Q: What is the target, and where does the binder sit?

A: The target is a bacterial acyl carrier protein. An antibody Fv covers a mostly helical site, where acidic side chains surround a hydrophobic patch. Every structure and effect here is computed, with no experimental confirmation.

Q: Here is the target: MADTLERVKALFIEKLEIKAEALTPEATLESLGLDSLDKIEFVFTLEDEFKISFPERKIELNTVQDVINIIDKLIAEKQAKA

And the starting binder: VH: QVQLVQSGAEVKKPGSSVKVSCKASGGTSSISLISWVRQAPGQGLEWMGWIFPNRGATNYAQKFQGRVIITADESSNTAYMELNSLKSEDTAVYYCAKSHRGSRDLSSESPTRRKEIWGQGTMVTVSS VL: DIVLTQTPLSLPVSLGDQASISCRSSQSFLDDNDFYVLHWYLQKPGQSPKLLIYKTSILNSGVPDRFSGSGSGTDFTLKISRVEAEDLGVYFCSQTNINLQTTFGAGTKLELK

The two are predicted to dock like this:
């Protein structure tokens, strides 16, 4: 959703100090400078913000759009169980 | 100005356990990895394990698996390392370390740096 | 299991000398984003280790530019262009794998002749 996009972008800017101009849907997390530790920390931040749980197994989070897509999917799954 | 303050030195007998505390002070509240590293007298550094305090997720070096328990109390900003079944070879200084993403240098396009802070160390002596 | 081999184990110098310390890994390592996650620490007598260089070549905040790091694959080097008294101590390399597990080299003692 558009709300998800804006909330995720705010977290990239606030928590990871990434310039808003760099946050295109196609931008890879590598191109934004995230290493493995950064990714793990950011996943925890996303879980807290959206009240979701990422699967324990490795998640392929390559682009900004991938992050948005998985969050929307997990929110939809959570709401379907309510 | 984050600081890590560890509990004081301990003298233990073989077969007993020790629990070392590591309190973060100075008010920064970023999600952070806390690691435990030890150093026997006159020797090098040996990684023991890590914890993410906000989740309680842990990972231990194979050498310590089954003897080490790392925990955290997020409300008090304190992590703990417990080592069981102590032996004389466990005599060492035990350190905690905290790592977090630092601020970007706005004057350059350099990669964002990580900040790493170490506690002062806790001497644990195991002798009969 | 990665083994980090540092050479030399002891490096006697005079102040003002150039110093070079090697760290060799038993196998190549990268994180998920193809970063080498080899770091360098300095431990002065009676002190905790201090991070000097992370990801092979990035100087930590406050580290003088007389320090540099380089390397790739299995071979990594820390250099000091002009040794000062505050640079004396034991240097450790370290690596961190994809599960954030860390291995340290045995250390190189930089000391006065």

How are mutants compared?

A: Each is judged against the template, the best design so far. Numbering is sequential along each chain.

Q: If light-chain L100Y were made, would binding suffer?

A: Yes, predicted binding suffers. Leucine rests against target Leu37 and Ile40, while tyrosine trades Leu37 for Ser36. The larger ring may fit this patch less well.

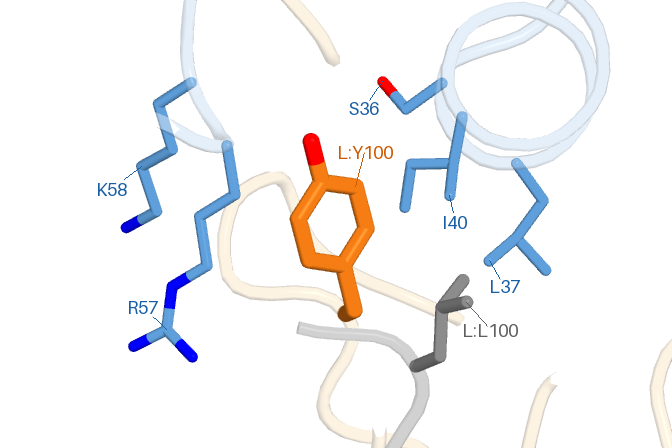
Light-chain L100Y, old side chain gray and new orange, with target Ser36, Leu37 and Ile40 in blue. Dashes in these pictures mark polar contacts in a single prediction; the text goes by what most predictions agree on, which may be fewer bonds.

Q: Suppose light-chain I98E were present. Would this be a poorer binder?

A: No, a better one in the prediction, and it becomes the template. Both side chains only graze target Lys58. The benefit may be indirect: heavy-chain Arg113 gains a salt bridge to target Glu17, and light-chain Tyr54 a hydrogen bond to target Asp35.

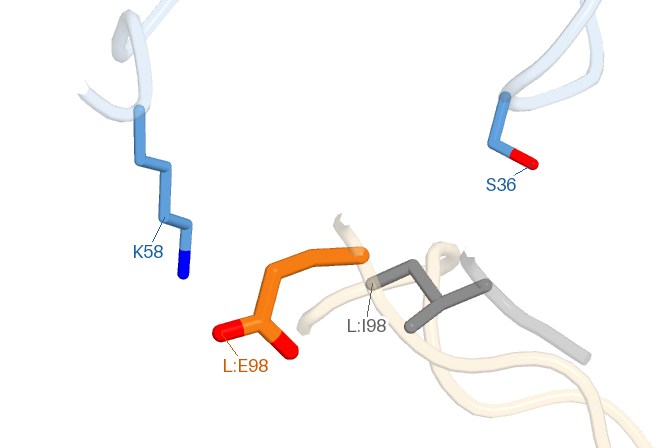
Light-chain I98E with target Ser36 and Lys58.

Q: I'm considering ordering light-chain Y54N. Does it bind better or worse?

A: Worse, as modelled. This framework tyrosine lies against target Asp35 and hydrogen-bonds to it. Asparagine makes no lasting contact, probably because it is too short.

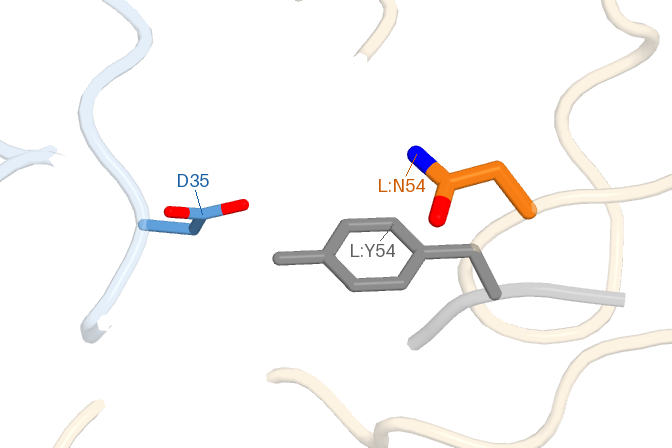
Light-chain Y54N with target Asp35.

Q: How does heavy-chain R113D affect affinity?

A: Predicted affinity decreases. Arginine pairs with target Glu17 and hydrogen-bonds to the Leu16 backbone. Aspartate does neither, and the acidic surface may repel it.

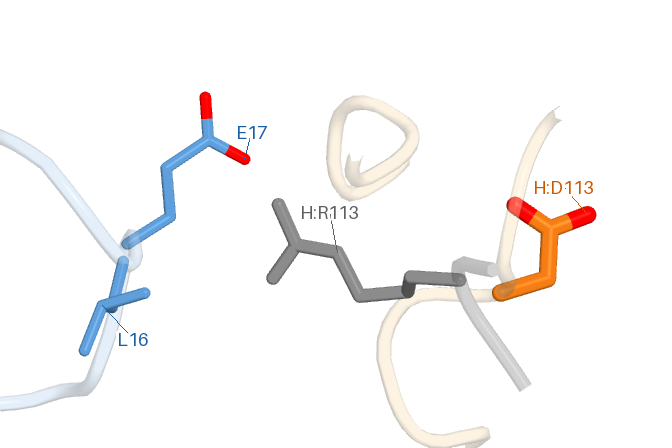
Heavy-chain R113D with target Leu16 and Glu17.

Q: Hypothetically, would heavy-chain F52S make binding worse or better?

A: Far worse, by prediction. Phenylalanine spans target Leu37, Ile40 and Phe44. Serine keeps only Phe44 and the pose shifts, suggesting that covering this hydrophobic patch anchors the binder.

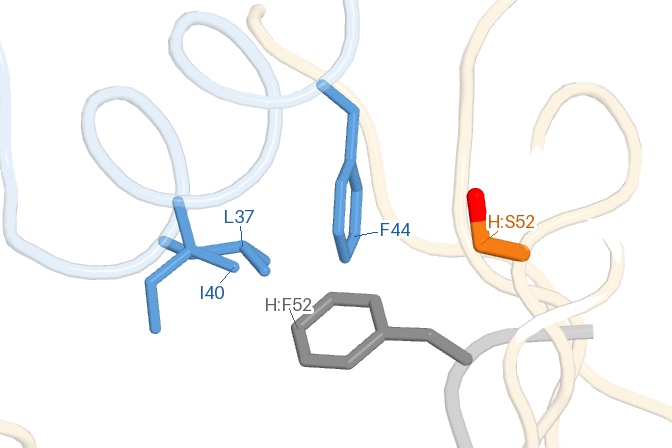
Heavy-chain F52S with target Leu37, Ile40 and Phe44.

Q: Do heavy-chain N54L and R101E with light-chain F35Y tighten or loosen the modelled complex?

A: They loosen it greatly. In the template, heavy-chain Arg101 pairs with target Asp38, heavy-chain Asn54 brushes target Phe44, and light-chain Phe35 meets target Lys58. The mutant cannot be placed reliably, so its contacts are unknown. Repulsion from Asp38 is plausible, but no change is isolated.

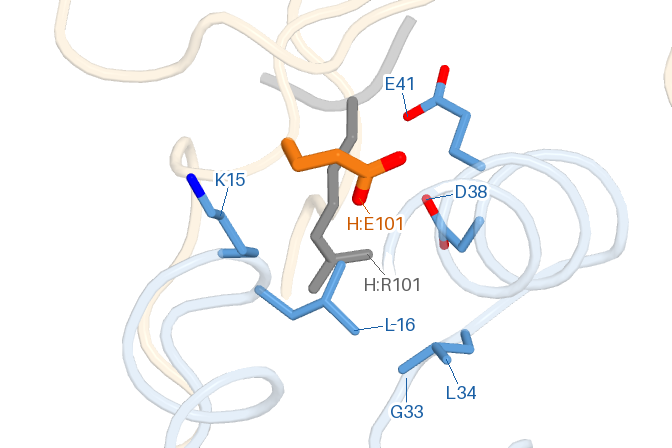
Heavy-chain R101E with target Leu16, Asp38 and Glu41.

Q: Would binding suffer with heavy-chain R55V?

A: Yes, predicted binding suffers badly. Arginine forms salt bridges with target Glu47 and Asp48 and hydrogen-bonds to the Phe44 backbone. Valine still touches Phe44 and Asp48, but the pose moves, probably for want of those polar links.

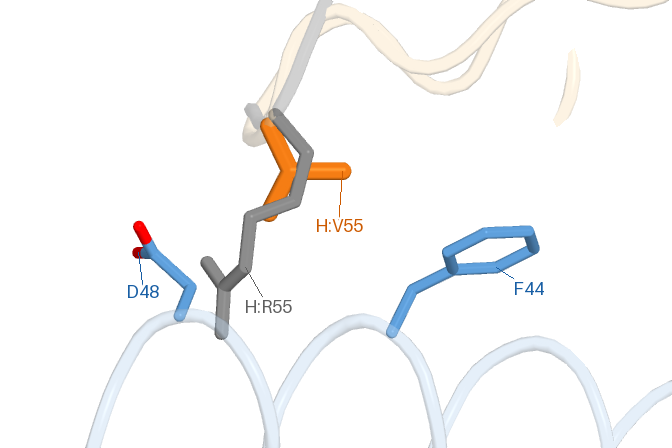
Heavy-chain R55V with target Phe44 and Asp48, the old binder overlaid on the new pose.

Q: Suppose heavy-chain N54M and R55V came with light-chain Y54K. A poorer binder?

A: Yes, it is predicted to be poorer. Methionine reaches target Lys15, but valine again gives up the salt bridges, and lysine loses the tyrosine's hold on target Asp35. The drop is smaller than with R55V alone, though neither companion can be singled out.

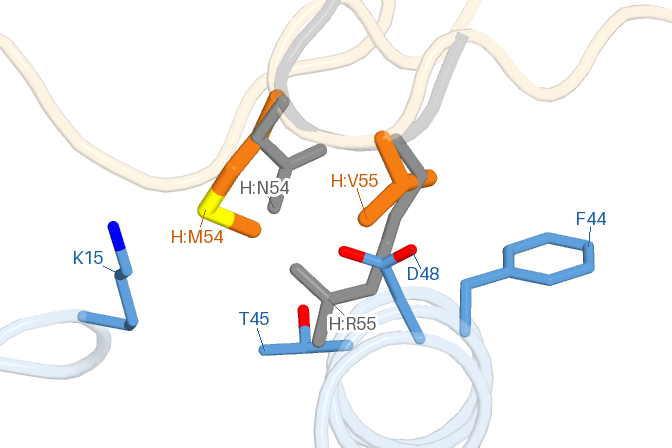
Heavy-chain R55V and N54M with target Lys15, Phe44 and Asp48, the old binder overlaid on the new pose.

Q: If I order heavy-chain R55N and R101M with light-chain F35S, should I expect better or worse binding?

A: Expect far worse, with a shifted pose. Asparagine only skims target Phe44 and Asp48, methionine touches target Asp38 without a salt bridge, and serine leaves target Lys58. Removing positive charge probably hurts, but the changes act together.

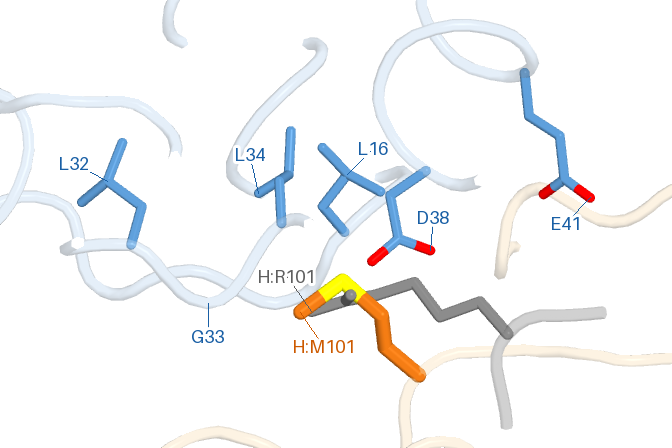
Heavy-chain R101M with target Leu16, Gly33, Leu34 and Asp38.

Q: What does light-chain T96R do to affinity?

A: Computed affinity increases, and the change is kept. Threonine has no steady contact, whereas arginine reaches target Leu37. Light-chain Lys55 also gains a salt bridge to target Asp35. These gains apparently outweigh losses elsewhere, including the bridge from heavy-chain Arg113 to target Glu17.

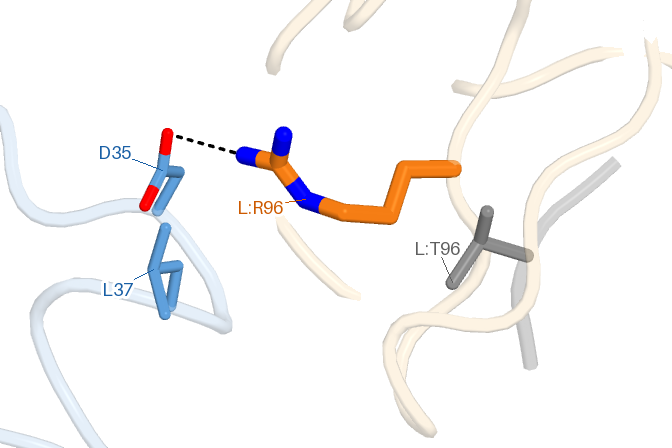
Light-chain T96R with target Asp35 and Leu37.

Q: Would heavy-chain F52M make binding worse or better?

A: Far worse in the model. Like serine, methionine keeps target Phe44 but loses Leu37 and Ile40, and the pose shifts. Hydrophobicity alone seems insufficient without the ring's broad, rigid shape.

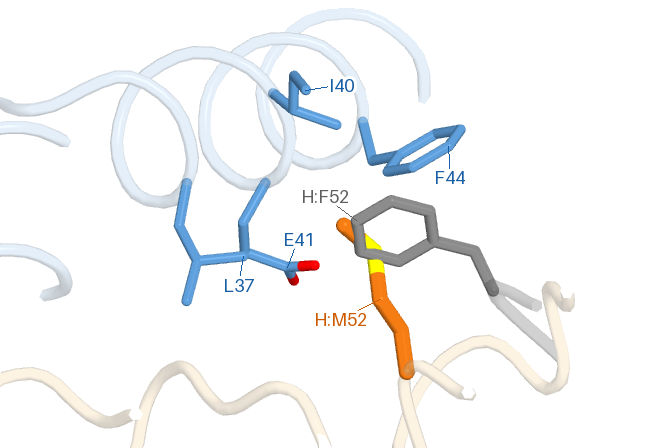
Heavy-chain F52M with target Leu37, Ile40 and Phe44.

Q: Does heavy-chain P111S tighten or loosen the modelled complex?

A: It tightens it and joins the template. Proline only brushes target Glu17 and serine has no stable contact, so the contacts don't explain the gain.

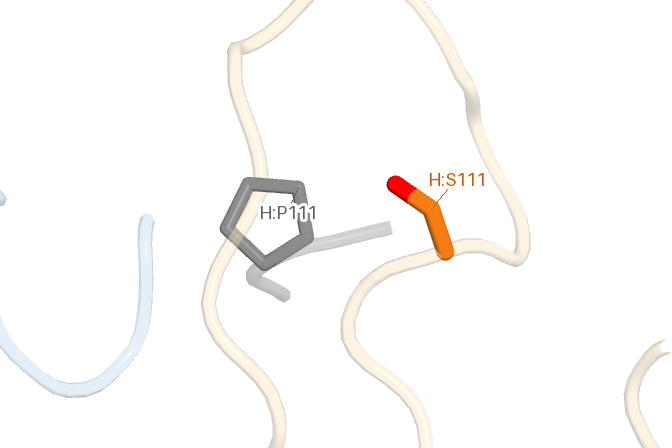
Heavy-chain P111S, the old binder overlaid on the new pose, with no target residue close enough to draw.

Q: If heavy-chain N54I were made, would binding suffer?

A: Yes, severely in the prediction. Asparagine hardly meets target Phe44, while isoleucine presses against Phe44, Thr45 and Asp48. But the pose shifts, and heavy-chain Arg55 loses its bonds to target Asp48 and the Phe44 backbone. The new packing seems to displace something more valuable.

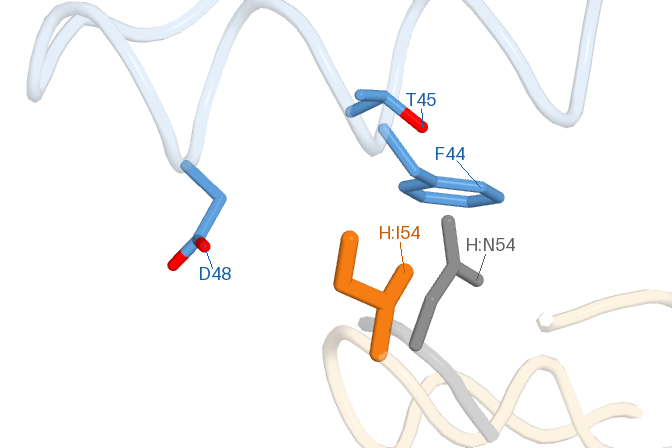
Heavy-chain N54I with target Phe44, Thr45 and Asp48, the old binder overlaid on the new pose.

Q: Suppose heavy-chain I31T were present. Would the binder be poorer?

A: Yes, poorer as computed. Isoleucine lies across target Glu41, Phe44 and Thr45. Threonine merely grazes Glu41, and is probably too small and polar to cover that surface.

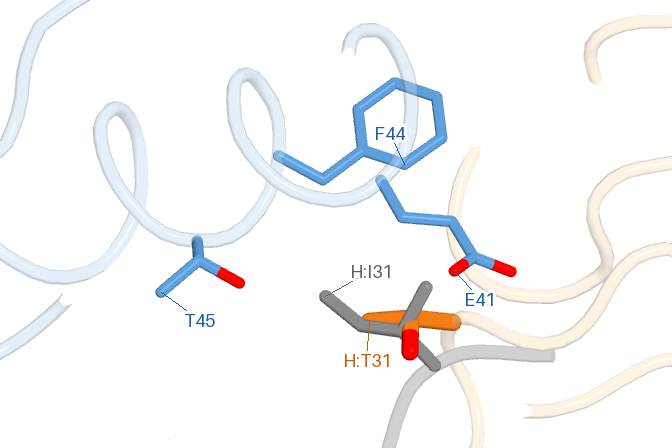
Heavy-chain I31T with target Glu41, Phe44 and Thr45.

Q: I'm weighing heavy-chain D105R with light-chain F35V and Y36H. Better or worse than the template?

A: Better; predicted binding improves, and all three carry forward. None of the old side chains holds the target steadily. Arginine now pairs with target Glu14, valine skims target Glu30, and histidine makes no lasting contact. The salt bridge suits this acidic site, but its contribution is not isolated.

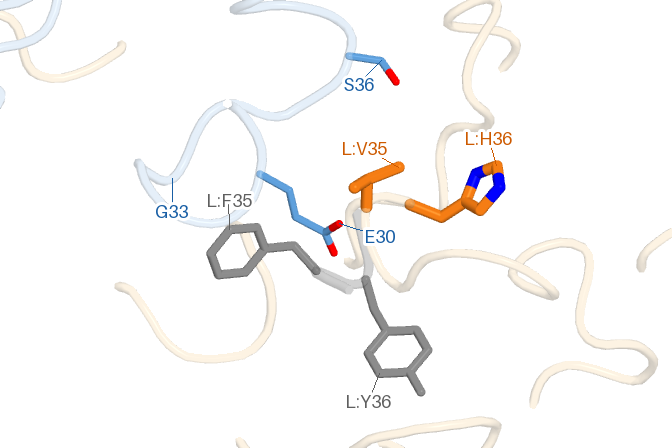
Light-chain F35V and Y36H with target Glu30, Gly33 and Ser36.

Q: How do heavy-chain S32I, R101L and S110D together affect affinity?

A: Predicted affinity falls sharply. Isoleucine makes fuller contact with target Glu41, leucine meets target Leu37 in place of the Asp38 salt bridge, and aspartate loses a faint contact with target Glu17. The pose also shifts. The lost bridge is a plausible cause, though the other changes may contribute.

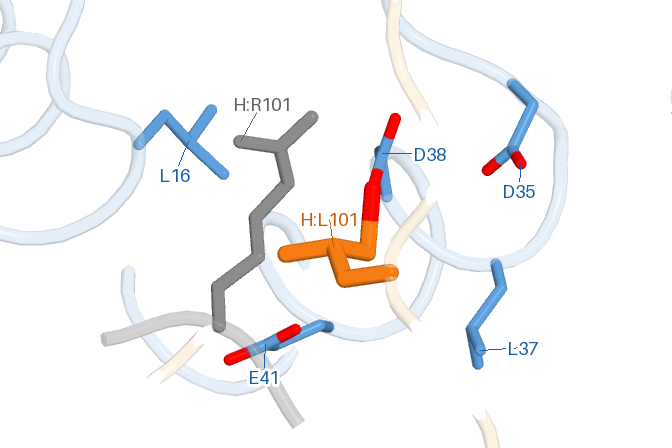
Heavy-chain R101L with target Leu16, Leu37 and Asp38, the old binder overlaid on the new pose.

Q: Which design comes out best?

A: The one with heavy-chain D105R and P111S and light-chain F35V, Y36H, T96R and I98E. Its interface is confidently modelled, and it is predicted to bind far better than the start: VH: QVQLVQSGAEVKKPGSSVKVSCKASGGTSSISLISWVRQAPGQGLEWMGWIFPNRGATNYAQKFQGRVIITADESSNTAYMELNSLKSEDTAVYYCAKSHRGSRRLSSESSTRRKEIWGQGTMVTVSS VL: DIVLTQTPLSLPVSLGDQASISCRSSQSFLDDNDVHVLHWYLQKPGQSPKLLIYKTSILNSGVPDRFSGSGSGTDFTLKISRVEAEDLGVYFCSQRNENLQTTFGAGTKLELK

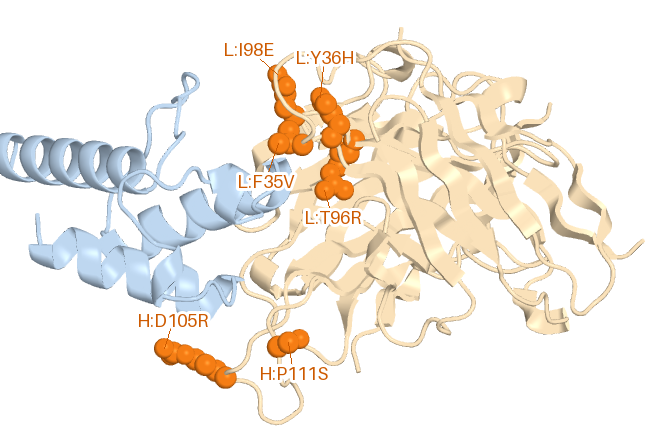
The final complex, target pale blue and binder pale orange, with side chains that differ from the start as orange spheres.

Q: What does this target want from a binder?

A: The predictions favor a hydrophobic center ringed by positive charge. Aromatic heavy-chain Phe52, with aliphatic heavy-chain Ile31 and Leu33 and light-chain Leu100, covers target Leu37, Ile40 and Phe44. Around them, heavy-chain arginines meet the target's acids: Arg55 with Glu47 and Asp48, Arg101 with Asp38, Arg104 with Glu17, Arg105 with Glu14, and Arg114 with Asp38 and Glu41. Light-chain Lys55 pairs with target Asp35 and Asp38.

They disfavor replacing heavy-chain Phe52 or Arg55, and probably Arg101, which changes only in combinations. They also argue against threonine at heavy-chain 31, isoleucine at heavy-chain 54, aspartate at heavy-chain 113, asparagine at light-chain 54 and tyrosine at light-chain 100. Added contact appears worthwhile when the central packing and the pose survive.